The site on inosose dehydratase poses a problem of both backbone and side-chain chemistry: its strand edges need hydrogen-bond partners, while the largely nonpolar surfaces beside them need covering. The starting design is a 78-residue minibinder that pairs its first and sixth strands with those edges. All structures and effects on binding here are a prediction model's plausible guesses, and none has been measured.

Target sequence: MLIITIMGTVIESAEDVDNLMTHTGDEVGLLLDTGHLTFAGADPLAVAQRWASRINHVHCKDVRADVLADVKNRKTSFLDAVLSGVFTVPGDGCVDYPPIMRLLKEHDYQGWLVVEAEQDPAIAHPLTYARLGYNNLSRLARDAGLI

Starting binder: QNVKIPVIVIWRDPENGTYYIVVIFKLPDDDLIIVEVTVSDDDDDDEVEVYVYDDDDDDDIEVEVDVDDDEIEIEVEV

Folding the sequences together gives this model.
């Protein structure tokens, strides 16, 4: 079962993840969203390391660091951040995927590894970015031995 | 070999806030499954539309959409 979570106004922080995972049992899995964590100021690798045995979904949403810095300085809305191009496909941003992929391999991860793009189609052509993200994530996963 | 890499494209209409979500599964051989979800954020009621394309016509695909104040959750059983 593939699970997709789209947040409109609330961004999941590392503290939010820690509170959820600490107050739930092993039957509750973690959806690791690298883009949302980075947007919230967290380190996706640190979160993944802490909860590695409970990760059952990985959404590889990448982040453009220069746009993120501008968003934080201006305190723009989440929608305005998306429209400004803060999120992109894996490999096209600042998220450091190789150590995350190695961590997943070390824990024998068998779940979903999702190319996710949340972008304005007027400036980010969907097919072009889908292919870029798929090619990048497939390479990253292959290099780590996940595929 | 066991890891699956679907593609999810999400965009939001800047004029009305409508979400468009497209989930693409490229299965082995030539099977293609596309799930398209539209969530309208009009001033009436939220409106959810779901379209499923399955080129081998296998009826095992189930989609559940849950719209909350601050999030949309979509579950796809393939």

Trial 1 makes the edits R12L, I74T and E77F. On the binder's first strand, R12 rests against target L79; on the sixth, I74 packs and pairs with target I4, and E77 grazes target M1. Relative to the starting design, predicted affinity is sharply lowered. The model cannot place the variant reliably, so no single edit can be blamed, and the start remains the current lead.

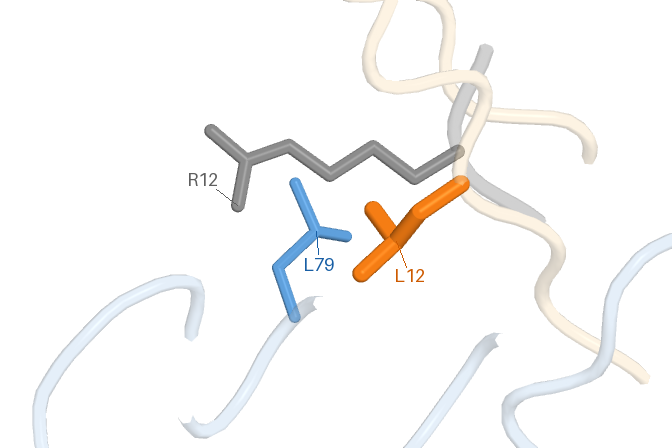
R12L is shown near target L79, with the old side chain gray, the new one orange and the target blue. The close-ups each come from a single predicted structure, whose polar contacts are dashed; the description keeps to bonds found in a majority of the models.

Trial 2 combines Q1Y, V3E and E73F. The binder's terminal Q1 brushes target L146, first-strand V3 sits among target Y109, L113, L146 and I147, and sixth-strand E73 touches target I3. Per the model, recognition probably stays about the same, and the edits are set aside. Y1 reaches target Y134 and F73 meets target T5, while E3 leaves the nonpolar cluster. New packing, including binder K4 on target I147, may offset that loss.

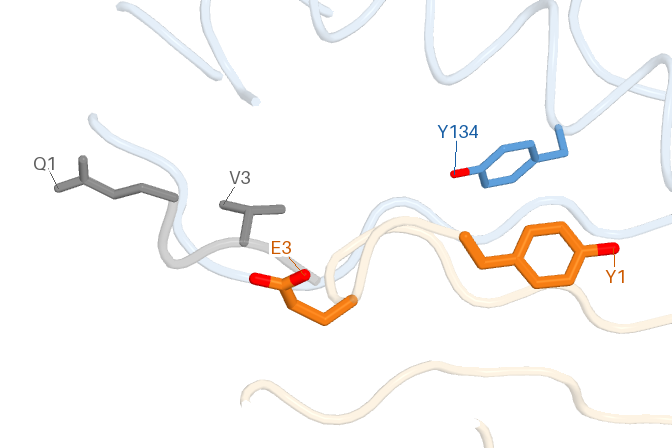
V3E and Q1Y appear with target Y134, the old binder laid onto the new pose.

Trial 3 makes V7S, where the first-strand valine contacts target V115, A130 and Y134. I'd call it a heavy loser for predicted binding, and the current lead stands. No dependable pose emerges. In this particular sequence, the strand may rely on valine's packing or its preference for an extended backbone.

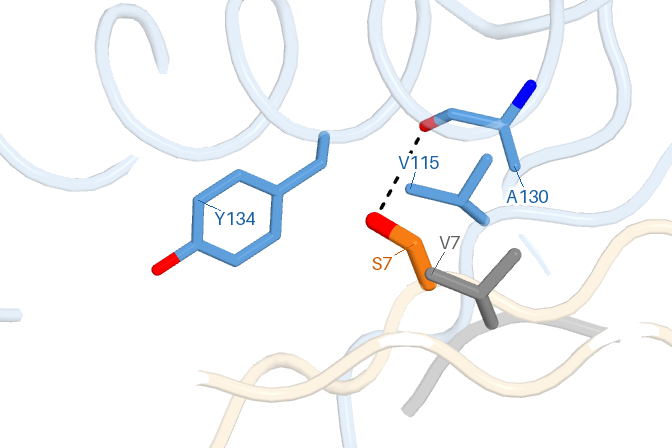
V7S is shown with target V115, A130 and Y134.

Trial 4, Y19F, removes the hydroxyl from a second-strand ring that lies against target I6. The model says the interface weakens greatly, so the edit is dropped. The variant's placement is uncertain, and the old contacts, which include no hydrogen bond from that hydroxyl, do not explain why.

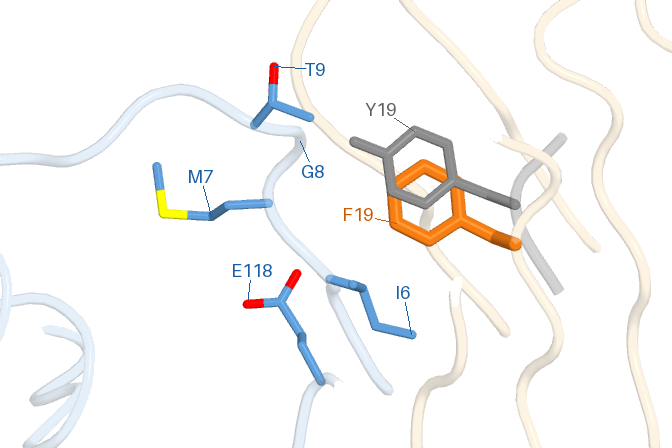
Y19F is shown with target I6, M7, G8, T9 and E118.

Trial 5, I72V, shortens a sixth-strand residue whose backbone pairs with target I6. Owing to this edit, the modelled complex weakens severely, and the current lead is unchanged. There is no trustworthy pose to inspect, and a backbone contact gives no obvious reason for such sensitivity.

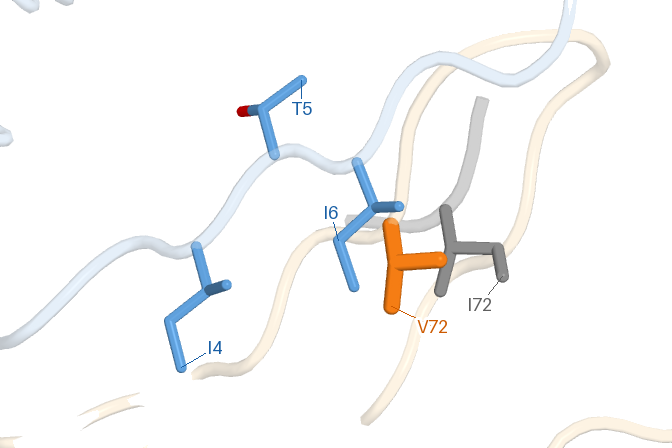
I72V is laid onto the earlier pose beside target I4, T5 and I6.

In trial 6, consider P6A, V23I and L32E. First-strand P6 touches target L2, W112 and V114 and pairs with target V115; second-strand V23 touches target I4; third-strand L32 has no lasting contact. Predicted affinity is raised, and this variant becomes the current lead. A6 adds a backbone hydrogen bond to target L113, and binder K4 adds one to target G111. I23 still meets target I4, and E32 finds no steady partner. Alanine supplies the amide hydrogen that proline lacks, which plausibly extends the pairing, although the edits are not tested separately.

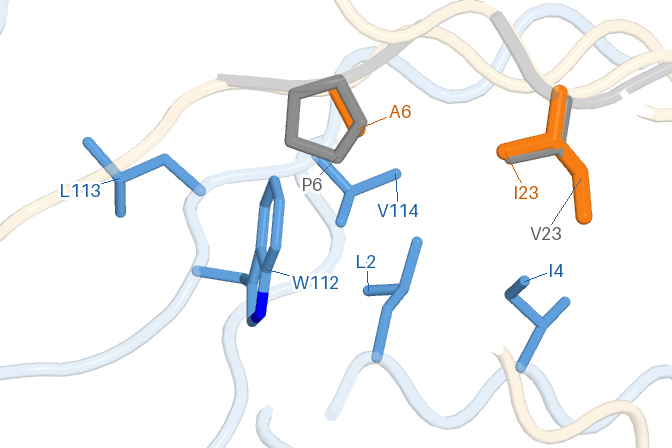
P6A and V23I are shown with target L2, I4, W112, L113 and V114.

Trial 7 brings I8V, W11F and S40V. On the first strand, I8 contacts target I4 and V114, and W11 contacts target L83 and Q119 through P121; loop residue S40 has no regular partner. Per the model, the set probably impairs recognition, and it is not kept. The pose shifts: V8 trades target I4 for E116, F11 touches target P121 and P126, and binder I10 and Y19 leave target I6. Shrinking two interface side chains together may loosen the fit.

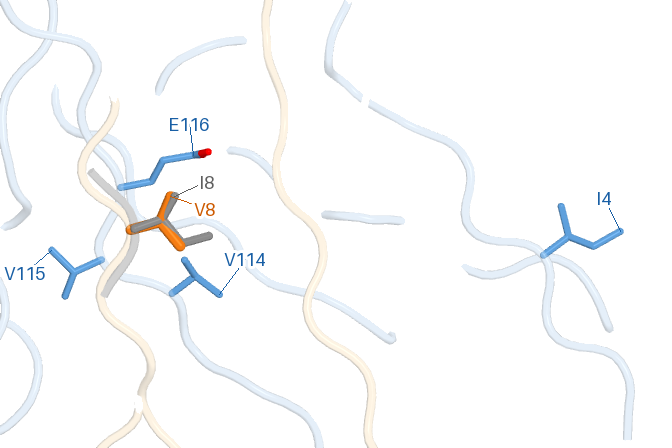
I8V is shown with target I4, V114, V115 and E116.

Trial 8 applies V7S to the current lead, whose valine still touches target V115, A130 and Y134. I'd call it a big winner for predicted binding, and it is carried forward. Serine keeps those neighbors and hydrogen-bonds to the backbone of target A130, while binder V9 settles against target P126, Y129 and A130. The reversal from trial 3 depends on the edits from trial 6. Perhaps a better-paired strand can spare valine's bulk and benefit from a small hydrogen-bond donor.

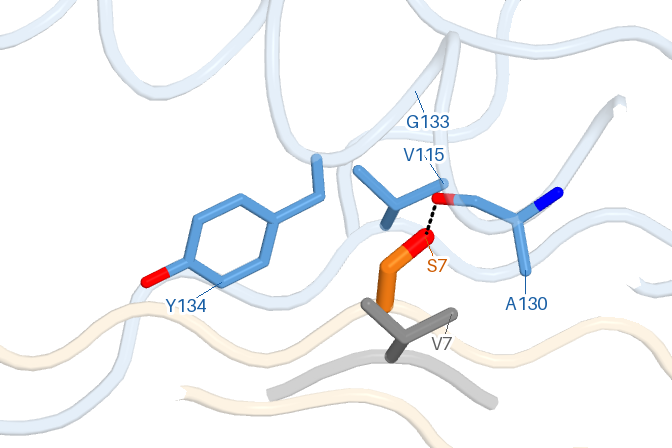
V7S is shown with target V115, A130, G133 and Y134.

Trial 9 joins Q1S with I72V. Binder Q1 skims target Y109, Q110 and L146, and I72 pairs with target I6. The model says the interface is about as strong as before, and neither edit is adopted. S1 hydrogen-bonds to the backbone of target L146, probably a modest asset at a chain end. V72 keeps its pairing, and the collapse of trial 5 does not recur.

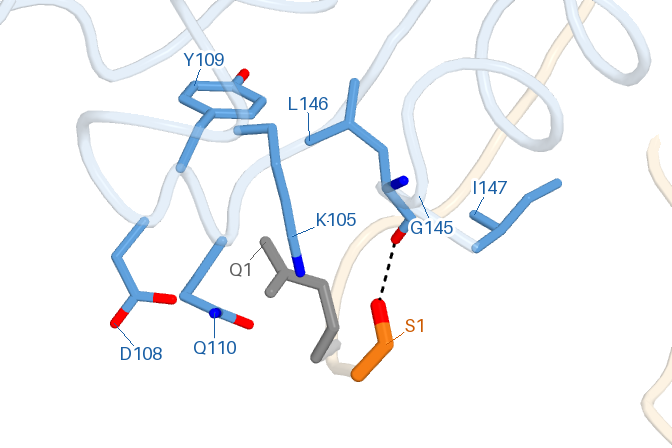
Q1S is shown with target residues including Y109, Q110 and L146.

Trial 10 makes I10T and E73Q. First-strand I10 lies against target I6 and E116, and E73 against target I3. With these edits the modelled complex holds much as before, leaving the current lead in place. T10 loses that packing but stays paired with target A117 and Q119, and Q73 still touches target I3. Backbone pairing may be the main job of position 10.

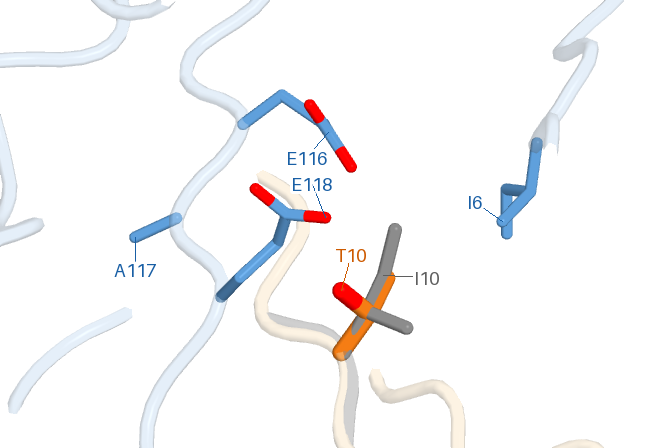
I10T is shown with target I6, E116, A117 and E118.

In trial 11, consider I5L, I8V and I72V. First-strand I5 faces target helix residues Y134, L137 and S138, I8 touches target I4 and V114, and I72 pairs with target I6. Expected affinity is neither clearly raised nor lowered, and the edits are left behind. All those contacts persist, and L5 also reaches target I147, suggesting that similar aliphatic shapes serve equally well here.

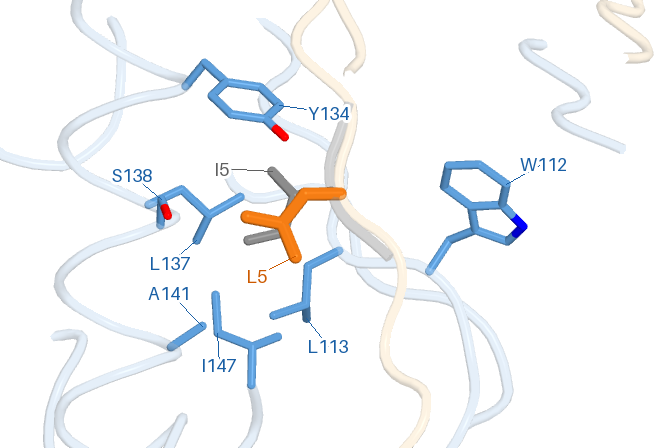
I5L is shown with target residues including Y134, L137, S138 and I147.

Trial 12, I24L, alters a second-strand residue resting on target helix residues L127, A130 and R131. Per the model, recognition is probably left as it was, so isoleucine stays. Leucine exchanges target L127 for Y134, apparently an even trade along the helix.

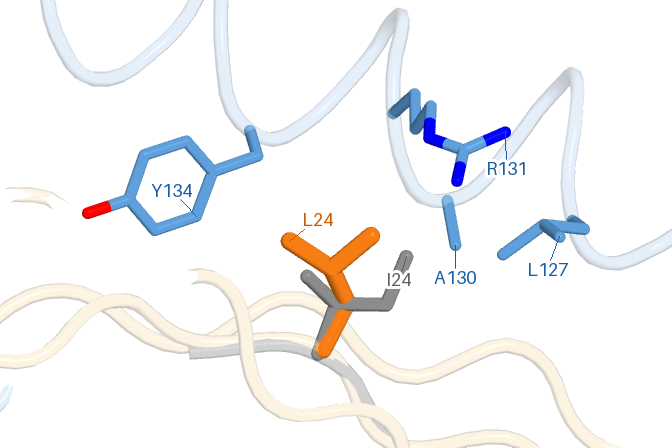
I24L is shown with target L127, A130, R131 and Y134.

Trial 13 introduces K4F and A6Y at first-strand positions that both touch target W112. I'd call the pair neutral for predicted binding, and it is not retained. Both keep their backbone pairing and that contact, and Y6 spreads over target L2, I4 and V114. Binder I8 meanwhile trades target V114 for E116, so the ring may mostly redistribute packing.

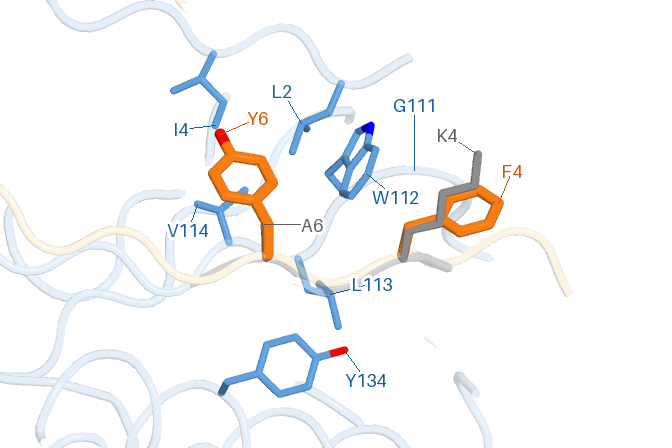
A6Y and K4F are shown with target residues including L2, I4, W112 and V114.

Trial 14 couples I8V with V9I. Binder I8 contacts target I4 and V114, while V9, on the strand's opposite face, meets target P126, Y129 and A130. The model says the interface strengthens, making this the current lead. Both positions keep their partners, I9 adds target Q119, and binder I24 moves from target L127 to Y134. Fuller packing on the helix side may help, but neither edit is tested alone.

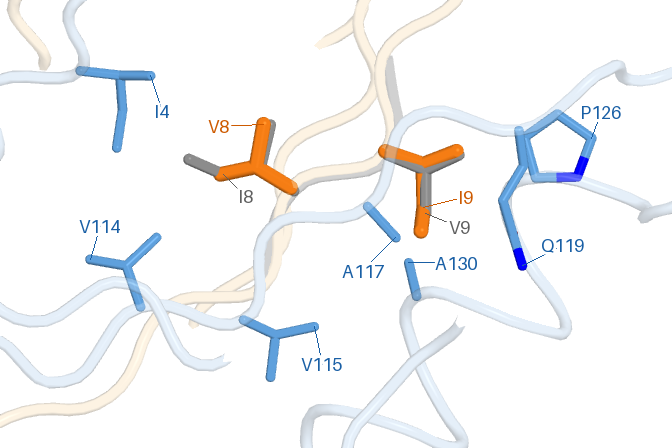
I8V and V9I are shown with target residues including I4, V114, Q119, P126 and A130.

Trial 15, I72S, puts a small polar side chain on the residue paired with target I6. Owing to this edit, the predicted complex weakens, and isoleucine is retained. S72 keeps the pairing, but binder I10 and I21 come off target I6, and binder D70 loses its backbone bond to target G8. A branched nonpolar residue probably helps hold this region in shape.

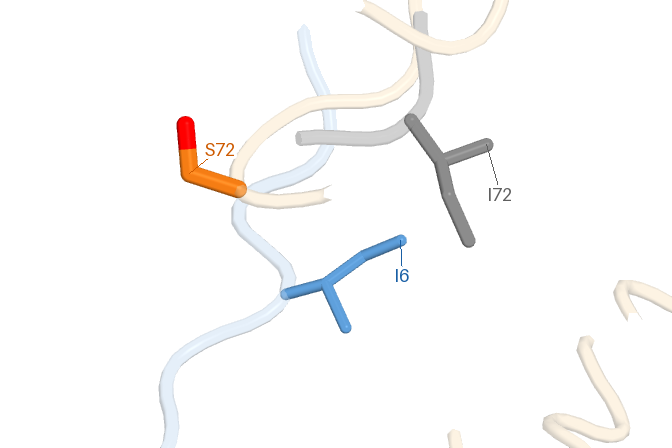
I72S appears beside target I6, the old binder laid onto the new pose.

In trial 16, consider I10Y, where isoleucine touches target I6 and E116 and pairs with target A117 and Q119. Relative to the current lead, computed affinity is essentially level, and the edit is passed over. Tyrosine keeps those contacts, lies against target A117 and E118, and hydrogen-bonds to the latter. That bond may only repay the cost of displacing water.

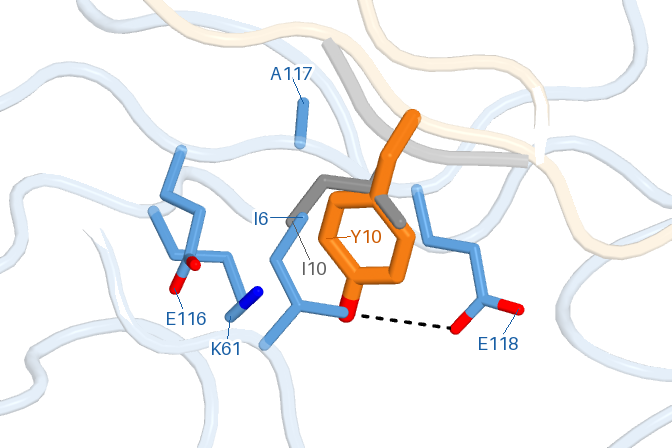
I10Y is shown with target I6, K61, E116, A117 and E118.

Trial 17 combines I10Y and I72V, at positions that meet target I6 through side chain and backbone respectively. Per the model, recognition probably changes little, and the current lead stands. Y10 again bonds to target E118 and V72 stays paired, suggesting that the shared sheet accommodates both.

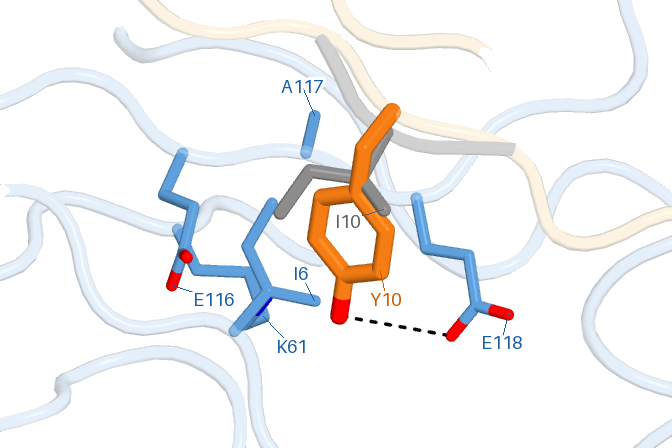
I10Y is drawn among target I6, K61, E116, A117 and E118.

The best design overall comes from trial 14. It carries P6A, V7S, I8V, V9I, V23I and L32E and is predicted to bind far better than the start. Its interface is modelled with confidence and includes a salt bridge from binder E32 to target R131.

Final binder: QNVKIASVIIWRDPENGTYYIVIIFKLPDDDEIIVEVTVSDDDDDDEVEVYVYDDDDDDDIEVEVDVDDDEIEIEVEV

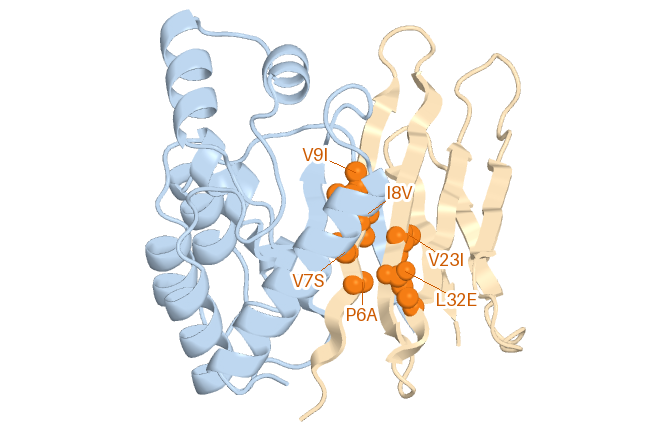
The final complex has the target in pale blue and the binder in pale orange, with side chains that differ from the start as orange spheres.

The predictions favor a binder that pairs with both target edges: positions 4, 6, 8 and 10 along target G111 to Q119, and positions 70, 72, 74 and 76 along target G8 to L2. At binder position 6 they favor a residue with a backbone amide hydrogen, with alanine sufficient and tyrosine tolerated. Facing the target helices, they favor aliphatic residues at 5, 9 and 24, and serine at 7 once P6A, V23I and L32E are present. Position 8 takes valine or isoleucine, position 10 accepts varied side chains, and position 72 is safest as isoleucine, with valine tolerated only in later backgrounds.

The predictions argue against serine at binder position 72 and, at least in the starting sequence, against Y19F. Binder W11, R12 and I74 merit caution, though their replacements lose ground only alongside other edits. Extra aromatic contacts at 4, 6 or 10 bring no clear predicted gain, and an edit rejected in one background deserves another look once its neighbors change.